# Editing a nanobody against a TonB C-terminal domain-containing protein

The target was a TonB C-terminal domain-containing protein from Thermosulfurimonas.

Target sequence: MILARIEKKRYYPRLARMRNYEGRVGLLLEISAEGKLLSVKIVKGSGHRILDRAALKITRMAAPFPPPPPELGPPPLKLKIFLRFHLKNGTVP

Starting nanobody, numbered sequentially: QVQLVESGGGLVQAGGSLRLSCAASGSIDNFLLMGWYRQAPGKQRELVATIIIFRGTKYADSVKGRFTISRDNAKNTVYLQMNSLKPEDTAVYYCRHLELGIGKYLDYWGQGTQVTVSS

The predicted pose of the binder on its target:
Amino acid sequence: MILARIEKKRYYPRLARMRNYEGRVGLLLEISAEGKLLSVKIVKGSGHRILDRAALKITRMAAPFPPPPPELGPPPLKLKIFLRFHLKNGTVP
Amino acid sequence: QVQLVESGGGLVQAGGSLRLSCAASGSIDNFLLMGWYRQAPGKQRELVATIIIFRGTKYADSVKGRFTISRDNAKNTVYLQMNSLKPEDTAVYYCRHLELGIGKYLDYWGQGTQVTVSS
């Protein structure tokens, strides 16, 4: 799952962890036929600017992605994903 | 891990209707494609109807105007309403679900449900 790859590049900003900030960031990605990240932008914020910026950084660090299957239509492929920032007992799981 | 369960197949006379359902277990927050394919004996599996993220629906020419694909995001379920059925529609119908995964695209298929249209 794409979210698991992005979460494996884990970046939970220290200040957000100390403040117990959690949330979901909605992102719109454009991906080339070769799997390159052409653009990423926030379409729904988490309520915390520091988490929103972290979501962009994590997504850029996770690129490039696998080339999209042709069944999805002509490139570029547009994706809407949510990155979840979640703390388990105050720690990053 | 996503598991797909099809239902709604069966035997119907030509001109009749059936509604197929495909319920997905597990998380499907980032689907790319959901849909239905079919395979008649001795033939290759072919697209029937799909929903592609940000691009809408796509239908095989042979079913346009007769079949309608829809989904219920709250129930993680995709439907195929099949009207004006013909003997040529006889096949095993498979639900397909394509998602993004770690380093690859995850391609899930159901086990299939038989649709038989008698003349």

All structures here were computed, so every effect on binding is a prediction rather than a measurement.

1. So here was the deal with G103W: it was predicted to bind about as well as its parent, the starting design. In CDR3, Gly103 had only grazed target Pro66, whereas tryptophan lay against target Thr59, Ala62, Phe65 and Ile81. But the pose shifted, separating binder Asn30 from target Ile81 and binder Phe54 from target Leu28. Gains and losses apparently cancelled, and the parent stayed.

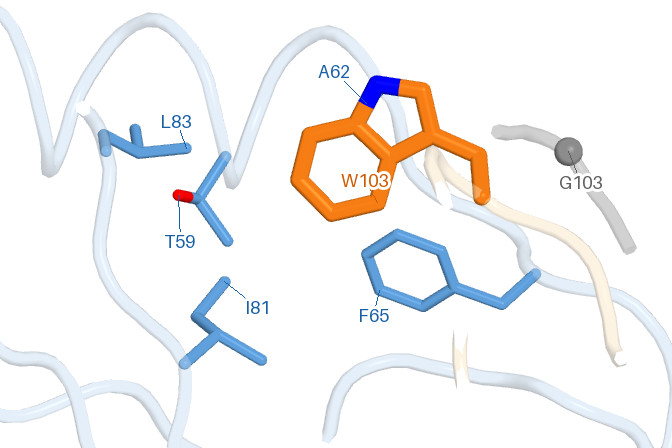
G103W near target Thr59, Ala62, Phe65 and Ile81, with the old binder laid onto the new pose, the old side chain gray, the new one orange and target residues blue. Only one of the repeated predictions is pictured each time, with dashes for its possible hydrogen bonds; some don't hold up in repeat predictions, and the text doesn't count them.

2. The Y105N variant was predicted to bind less avidly than the parent. In CDR3, Tyr105 had rested along the target's proline run, Pro66 to Pro69, and hydrogen-bonded to the Pro66 backbone. Asparagine gave no reliable pose and was dropped. Aromatic rings stack well on prolines, which a small amide probably could not imitate.

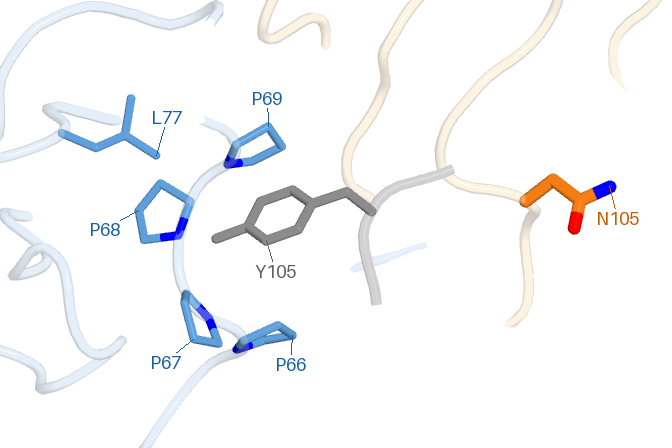
Y105N laid onto the earlier design's pose, beside target Pro66 to Pro69.

3. I called L33P a loser for predicted binding. Leu33 in CDR1 had touched target Leu72, and with proline the complex could not be modelled with confidence. Proline may have both removed a hydrophobic contact and strained the backbone, so leucine stayed.

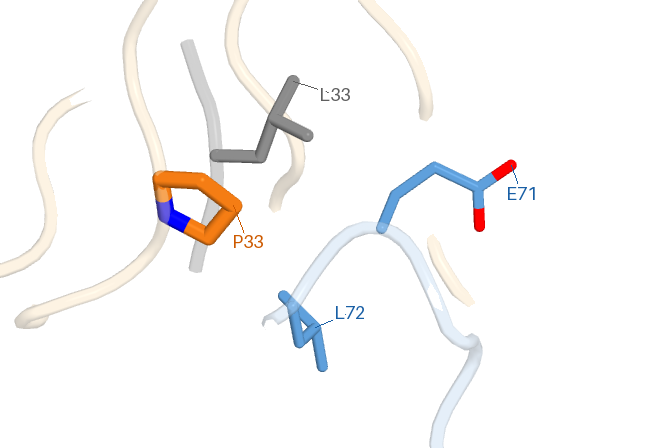
L33P with target Glu71 and Leu72.

4. With R96S swapped in, the nanobody ended up a weaker predicted binder. Arg96 in CDR3 had formed a salt bridge with target Glu71. Serine is short and uncharged, which plausibly explains why no dependable pose emerged. Arginine was kept.

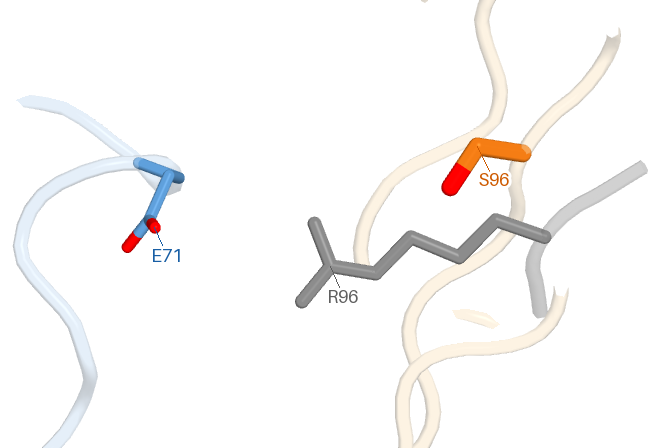
R96S with target Glu71.

5. When N30D went ahead, the parent remained the better predicted binder and was retained. Asn30 in CDR1 had leaned on target Ile81, while aspartate left the pose uncertain. A charge beside that hydrophobic residue may have been costly in this parent, though the contacts could not establish it.

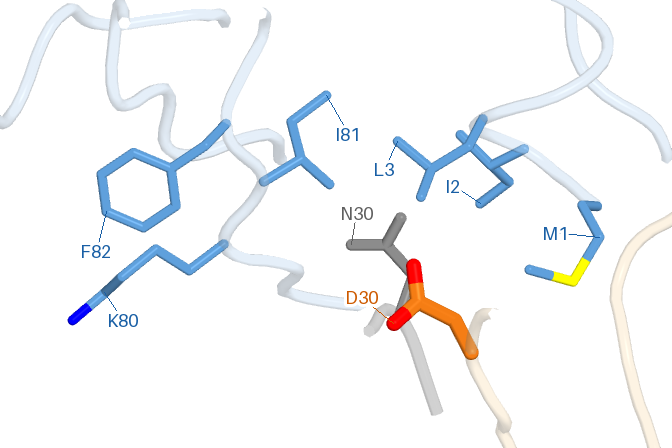
N30D near target Lys80, Ile81 and Phe82.

6. Here was the deal with I53N: it was predicted to bind far better. In CDR2, Ile53 had merely brushed target Lys78 and Lys80. Asparagine settled against target Leu79 and hydrogen-bonded to the Lys80 backbone, suggesting that this strand offered a polar group that isoleucine could not satisfy. Binder Leu100 also reached target Phe65, although binder Phe54 lost Lys80. This variant became the parent.

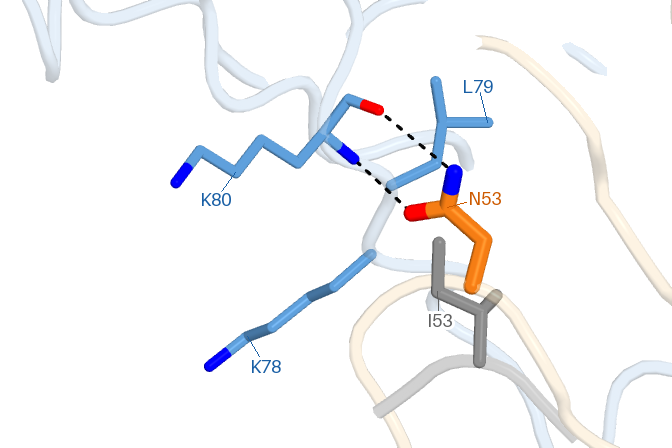
I53N with target Lys78, Leu79 and Lys80.

7. The I52T variant was expected to bind less avidly than the new parent. Ile52 in CDR2 had pressed against target Leu72, which the smaller, more polar threonine hardly reached. Binder Asn30 also lost target Ile81 and its hydrogen bond to the Phe82 backbone, although binder Asp29 picked up Phe82. Leu72 seemed to need a substantial hydrophobic partner, and isoleucine stayed.

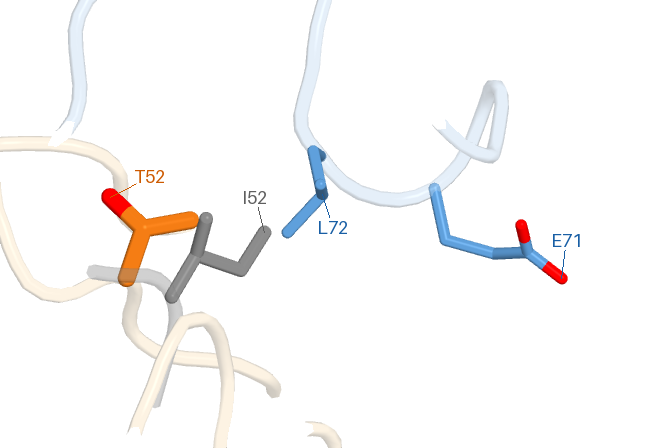
I52T with target Glu71 and Leu72.

8. I called N53K a heavy loser for predicted binding. The parent's Asn53 had contacted target Leu79 and the Lys80 backbone, but lysine yielded no trustworthy pose. It probably forfeited that hydrogen bond while bringing positive charge close to target Lys78 and Lys80. Asparagine remained.

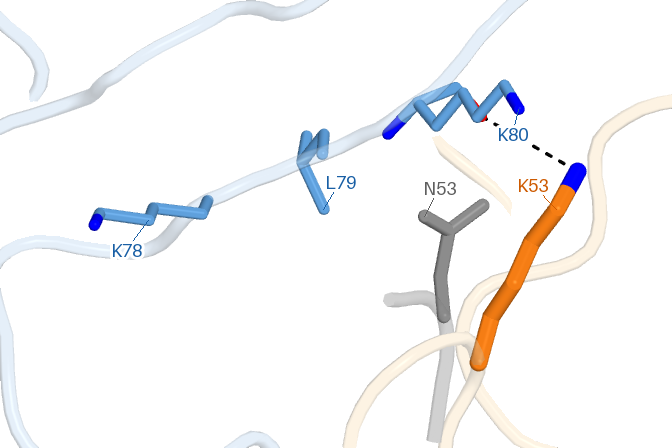
N53K with target Lys78, Leu79 and Lys80.

9. With L32I swapped in, the nanobody was predicted to bind much like the parent. Both isomers at this CDR1 position touched target Leu72 and Leu79, and neighbouring binder Leu33 lost a contact with target Glu71. Hydrophobic bulk seemed to matter more here than branching. The edit was not carried forward.

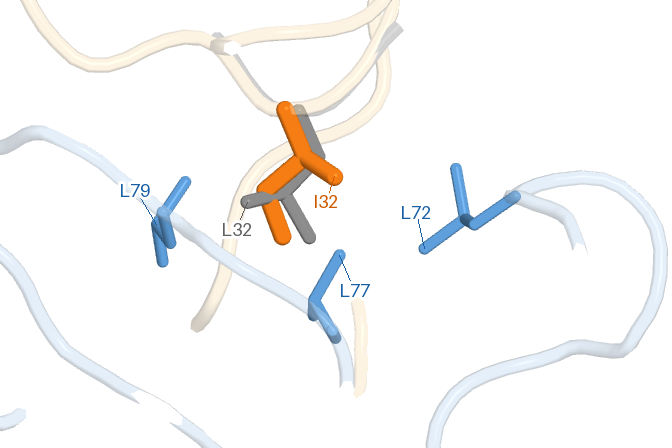
L32I with target Leu72, Leu77 and Leu79.

10. Once M34L went ahead, the parent was outperformed in predicted binding. Neither methionine nor leucine at this CDR1 position touched the target consistently. Instead, binder Ile102 gained contact with target Ala62, and binder Gly103 formed a backbone-to-backbone hydrogen bond with it. Binder Leu33 lost target Glu71, and binder Arg55 lost a hydrogen bond to the target's Pro76 backbone. The benefit was presumably indirect, perhaps through repacking beneath the loops. This variant became the parent.

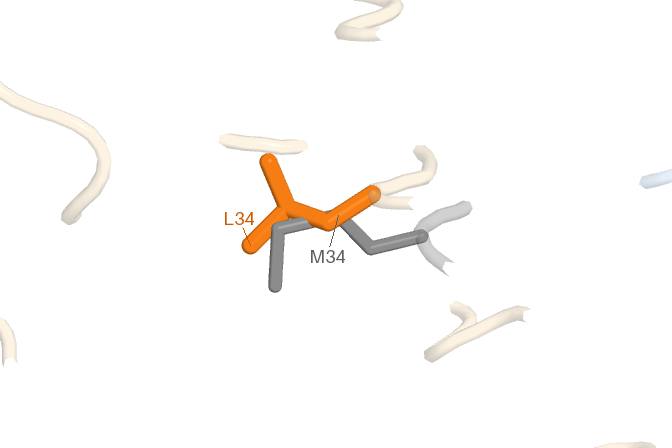
M34L, with no target residue close enough to be drawn.

11. The deal with I102G was that it was predicted to bind worse. Ile102 in CDR3 had nestled against target Met1, Tyr11 and Ala62, whereas glycine only skimmed Met1. Binder Gly103 also lost its hydrogen bond to Ala62, and binder Asn30 and Leu100 lost target Ala4 and Leu3, respectively. Gains in CDR2 did not compensate. The hydrophobic side chain probably anchored the loop, and it was kept.

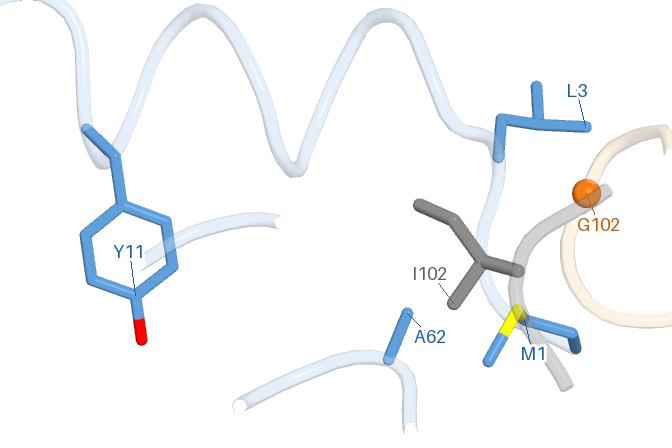
I102G with target Met1, Leu3, Tyr11 and Ala62.

12. The F54L variant was predicted to bind more avidly than the parent. In CDR2, Phe54 had touched target Leu28 and Lys78. Leucine gave up Leu28 but lay along target Lys78, Leu79 and Lys80, while binder Tyr105 gained target Phe65. Lysine stems offer hydrophobic surface, and the smaller side chain may have fitted this strand more closely. This variant became the parent.

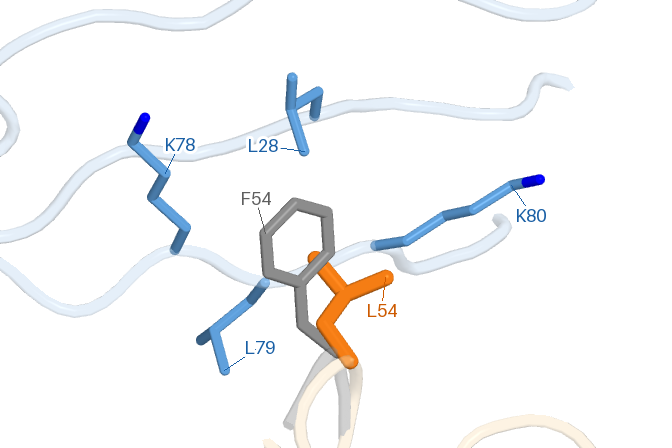
F54L with target Leu28, Lys78, Leu79 and Lys80.

13. I called Y105M a loser for predicted binding. Tyr105 had covered target Phe65, Pro66, Pro68 and Pro69 and hydrogen-bonded to the Pro66 backbone. Methionine kept only the packing against Pro66 and Pro68. Hydrophobicity alone was apparently no substitute for the ring and its hydroxyl, so tyrosine stayed.

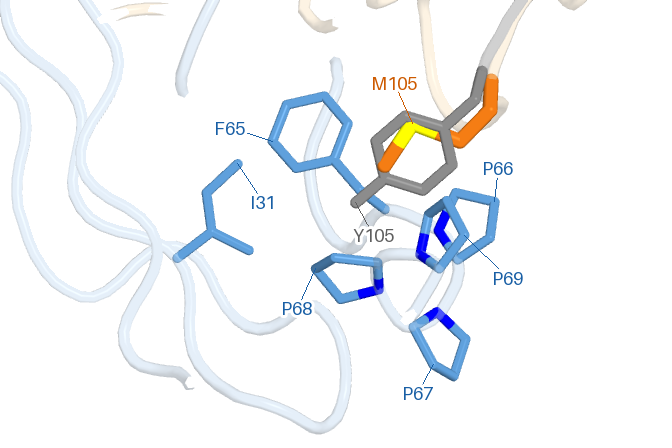
Y105M with target Phe65 and Pro66 to Pro69.

14. With N53I swapped in, the nanobody ended up a weaker predicted binder. The restored isoleucine touched target Leu79 and Lys80 but lacked asparagine's hydrogen bond to the Lys80 backbone. In CDR3, binder Ile102 lost target Tyr11, binder Gly103 lost its bond to target Ala62, and binder Tyr105 traded target Phe65 for Pro67. This reversal supported the value of the hydrogen bond, and asparagine stayed.

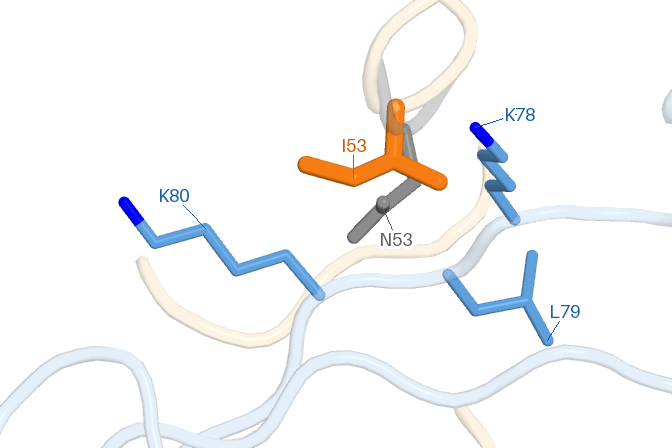
N53I with target Lys78, Leu79 and Lys80.

15. When N30D went ahead on this later parent, the two were matched in predicted binding. Like asparagine, aspartate touched target Ala4, Ile81 and Phe82 and hydrogen-bonded to the Phe82 backbone. Binder Asp29 lost its salt bridge with target Arg24, and binder Tyr105 again traded target Phe65 for Pro67. The same edit had hurt the starting design, so perhaps the intervening edits made the charge tolerable. The parent stayed.

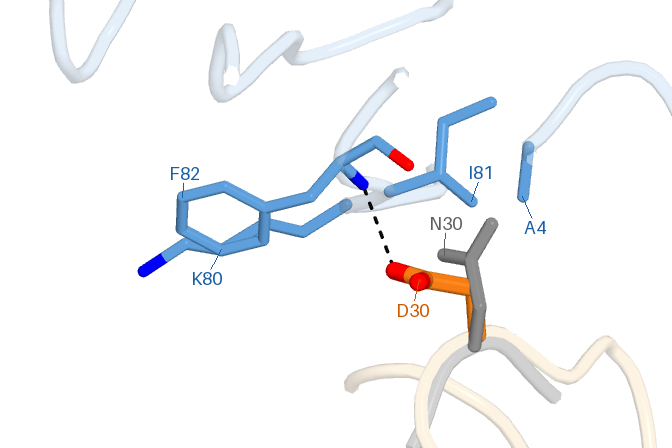
N30D with target Ala4, Lys80, Ile81 and Phe82.

16. And here was the deal with Y105K: it was predicted to bind far worse. Tyrosine's packing and backbone hydrogen bond along the target's Phe65 to Pro69 loop gave way to no credible pose. A flexible, charged side chain was probably a poor partner for those nonpolar rings, and the edit was dropped.

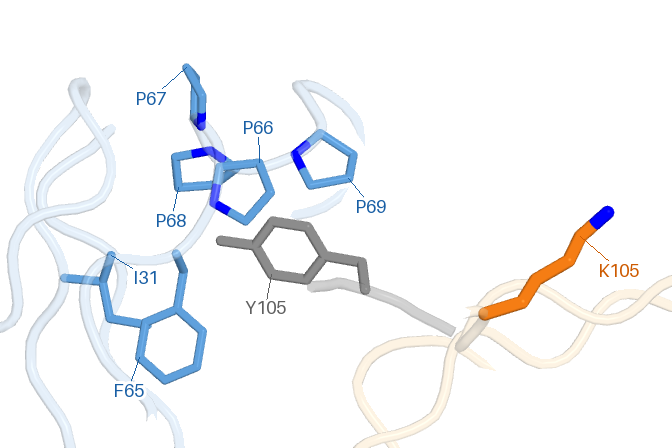
Y105K laid onto the earlier design's pose, beside target Phe65 and Pro66 to Pro69.

The best design overall carried M34L+I53N+F54L. It was predicted to bind far better than the start, and its interface was modelled with confidence.

Final sequence: QVQLVESGGGLVQAGGSLRLSCAASGSIDNFLLLGWYRQAPGKQRELVATIINLRGTKYADSVKGRFTISRDNAKNTVYLQMNSLKPEDTAVYYCRHLELGIGKYLDYWGQGTQVTVSS

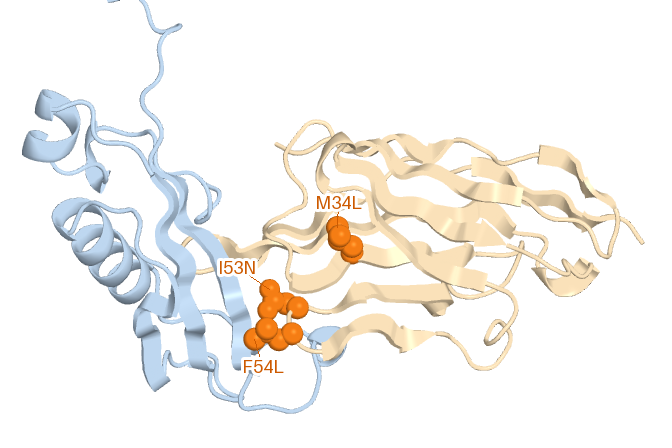
The whole final complex, with the target pale blue, the binder pale orange and the side chains changed by M34L+I53N+F54L as orange spheres.

So what did this target want? In CDR3, the predictions favored tyrosine at binder position 105 against the target's proline run, hydrophobic bulk at 102 against target Met1, Tyr11 and Ala62, and arginine at 96 opposite target Glu71. Along the target's Lys78 to Lys80 strand, they favored asparagine at binder 53 to bond with the backbone, and leucine over phenylalanine at 54. Target Leu72 was best served by isoleucine at binder 52, with leucine or isoleucine at 32. Leucine at binder 34 appeared to help indirectly, and asparagine at 30 was safer than aspartate across parents.

The predictions argued against lysine at binder 53 or 105, proline at 33, giving up the aromatic ring at 105, and shrinking the side chains at 52, 96 or 102. Extra bulk at 103 brought new contacts but no predicted gain.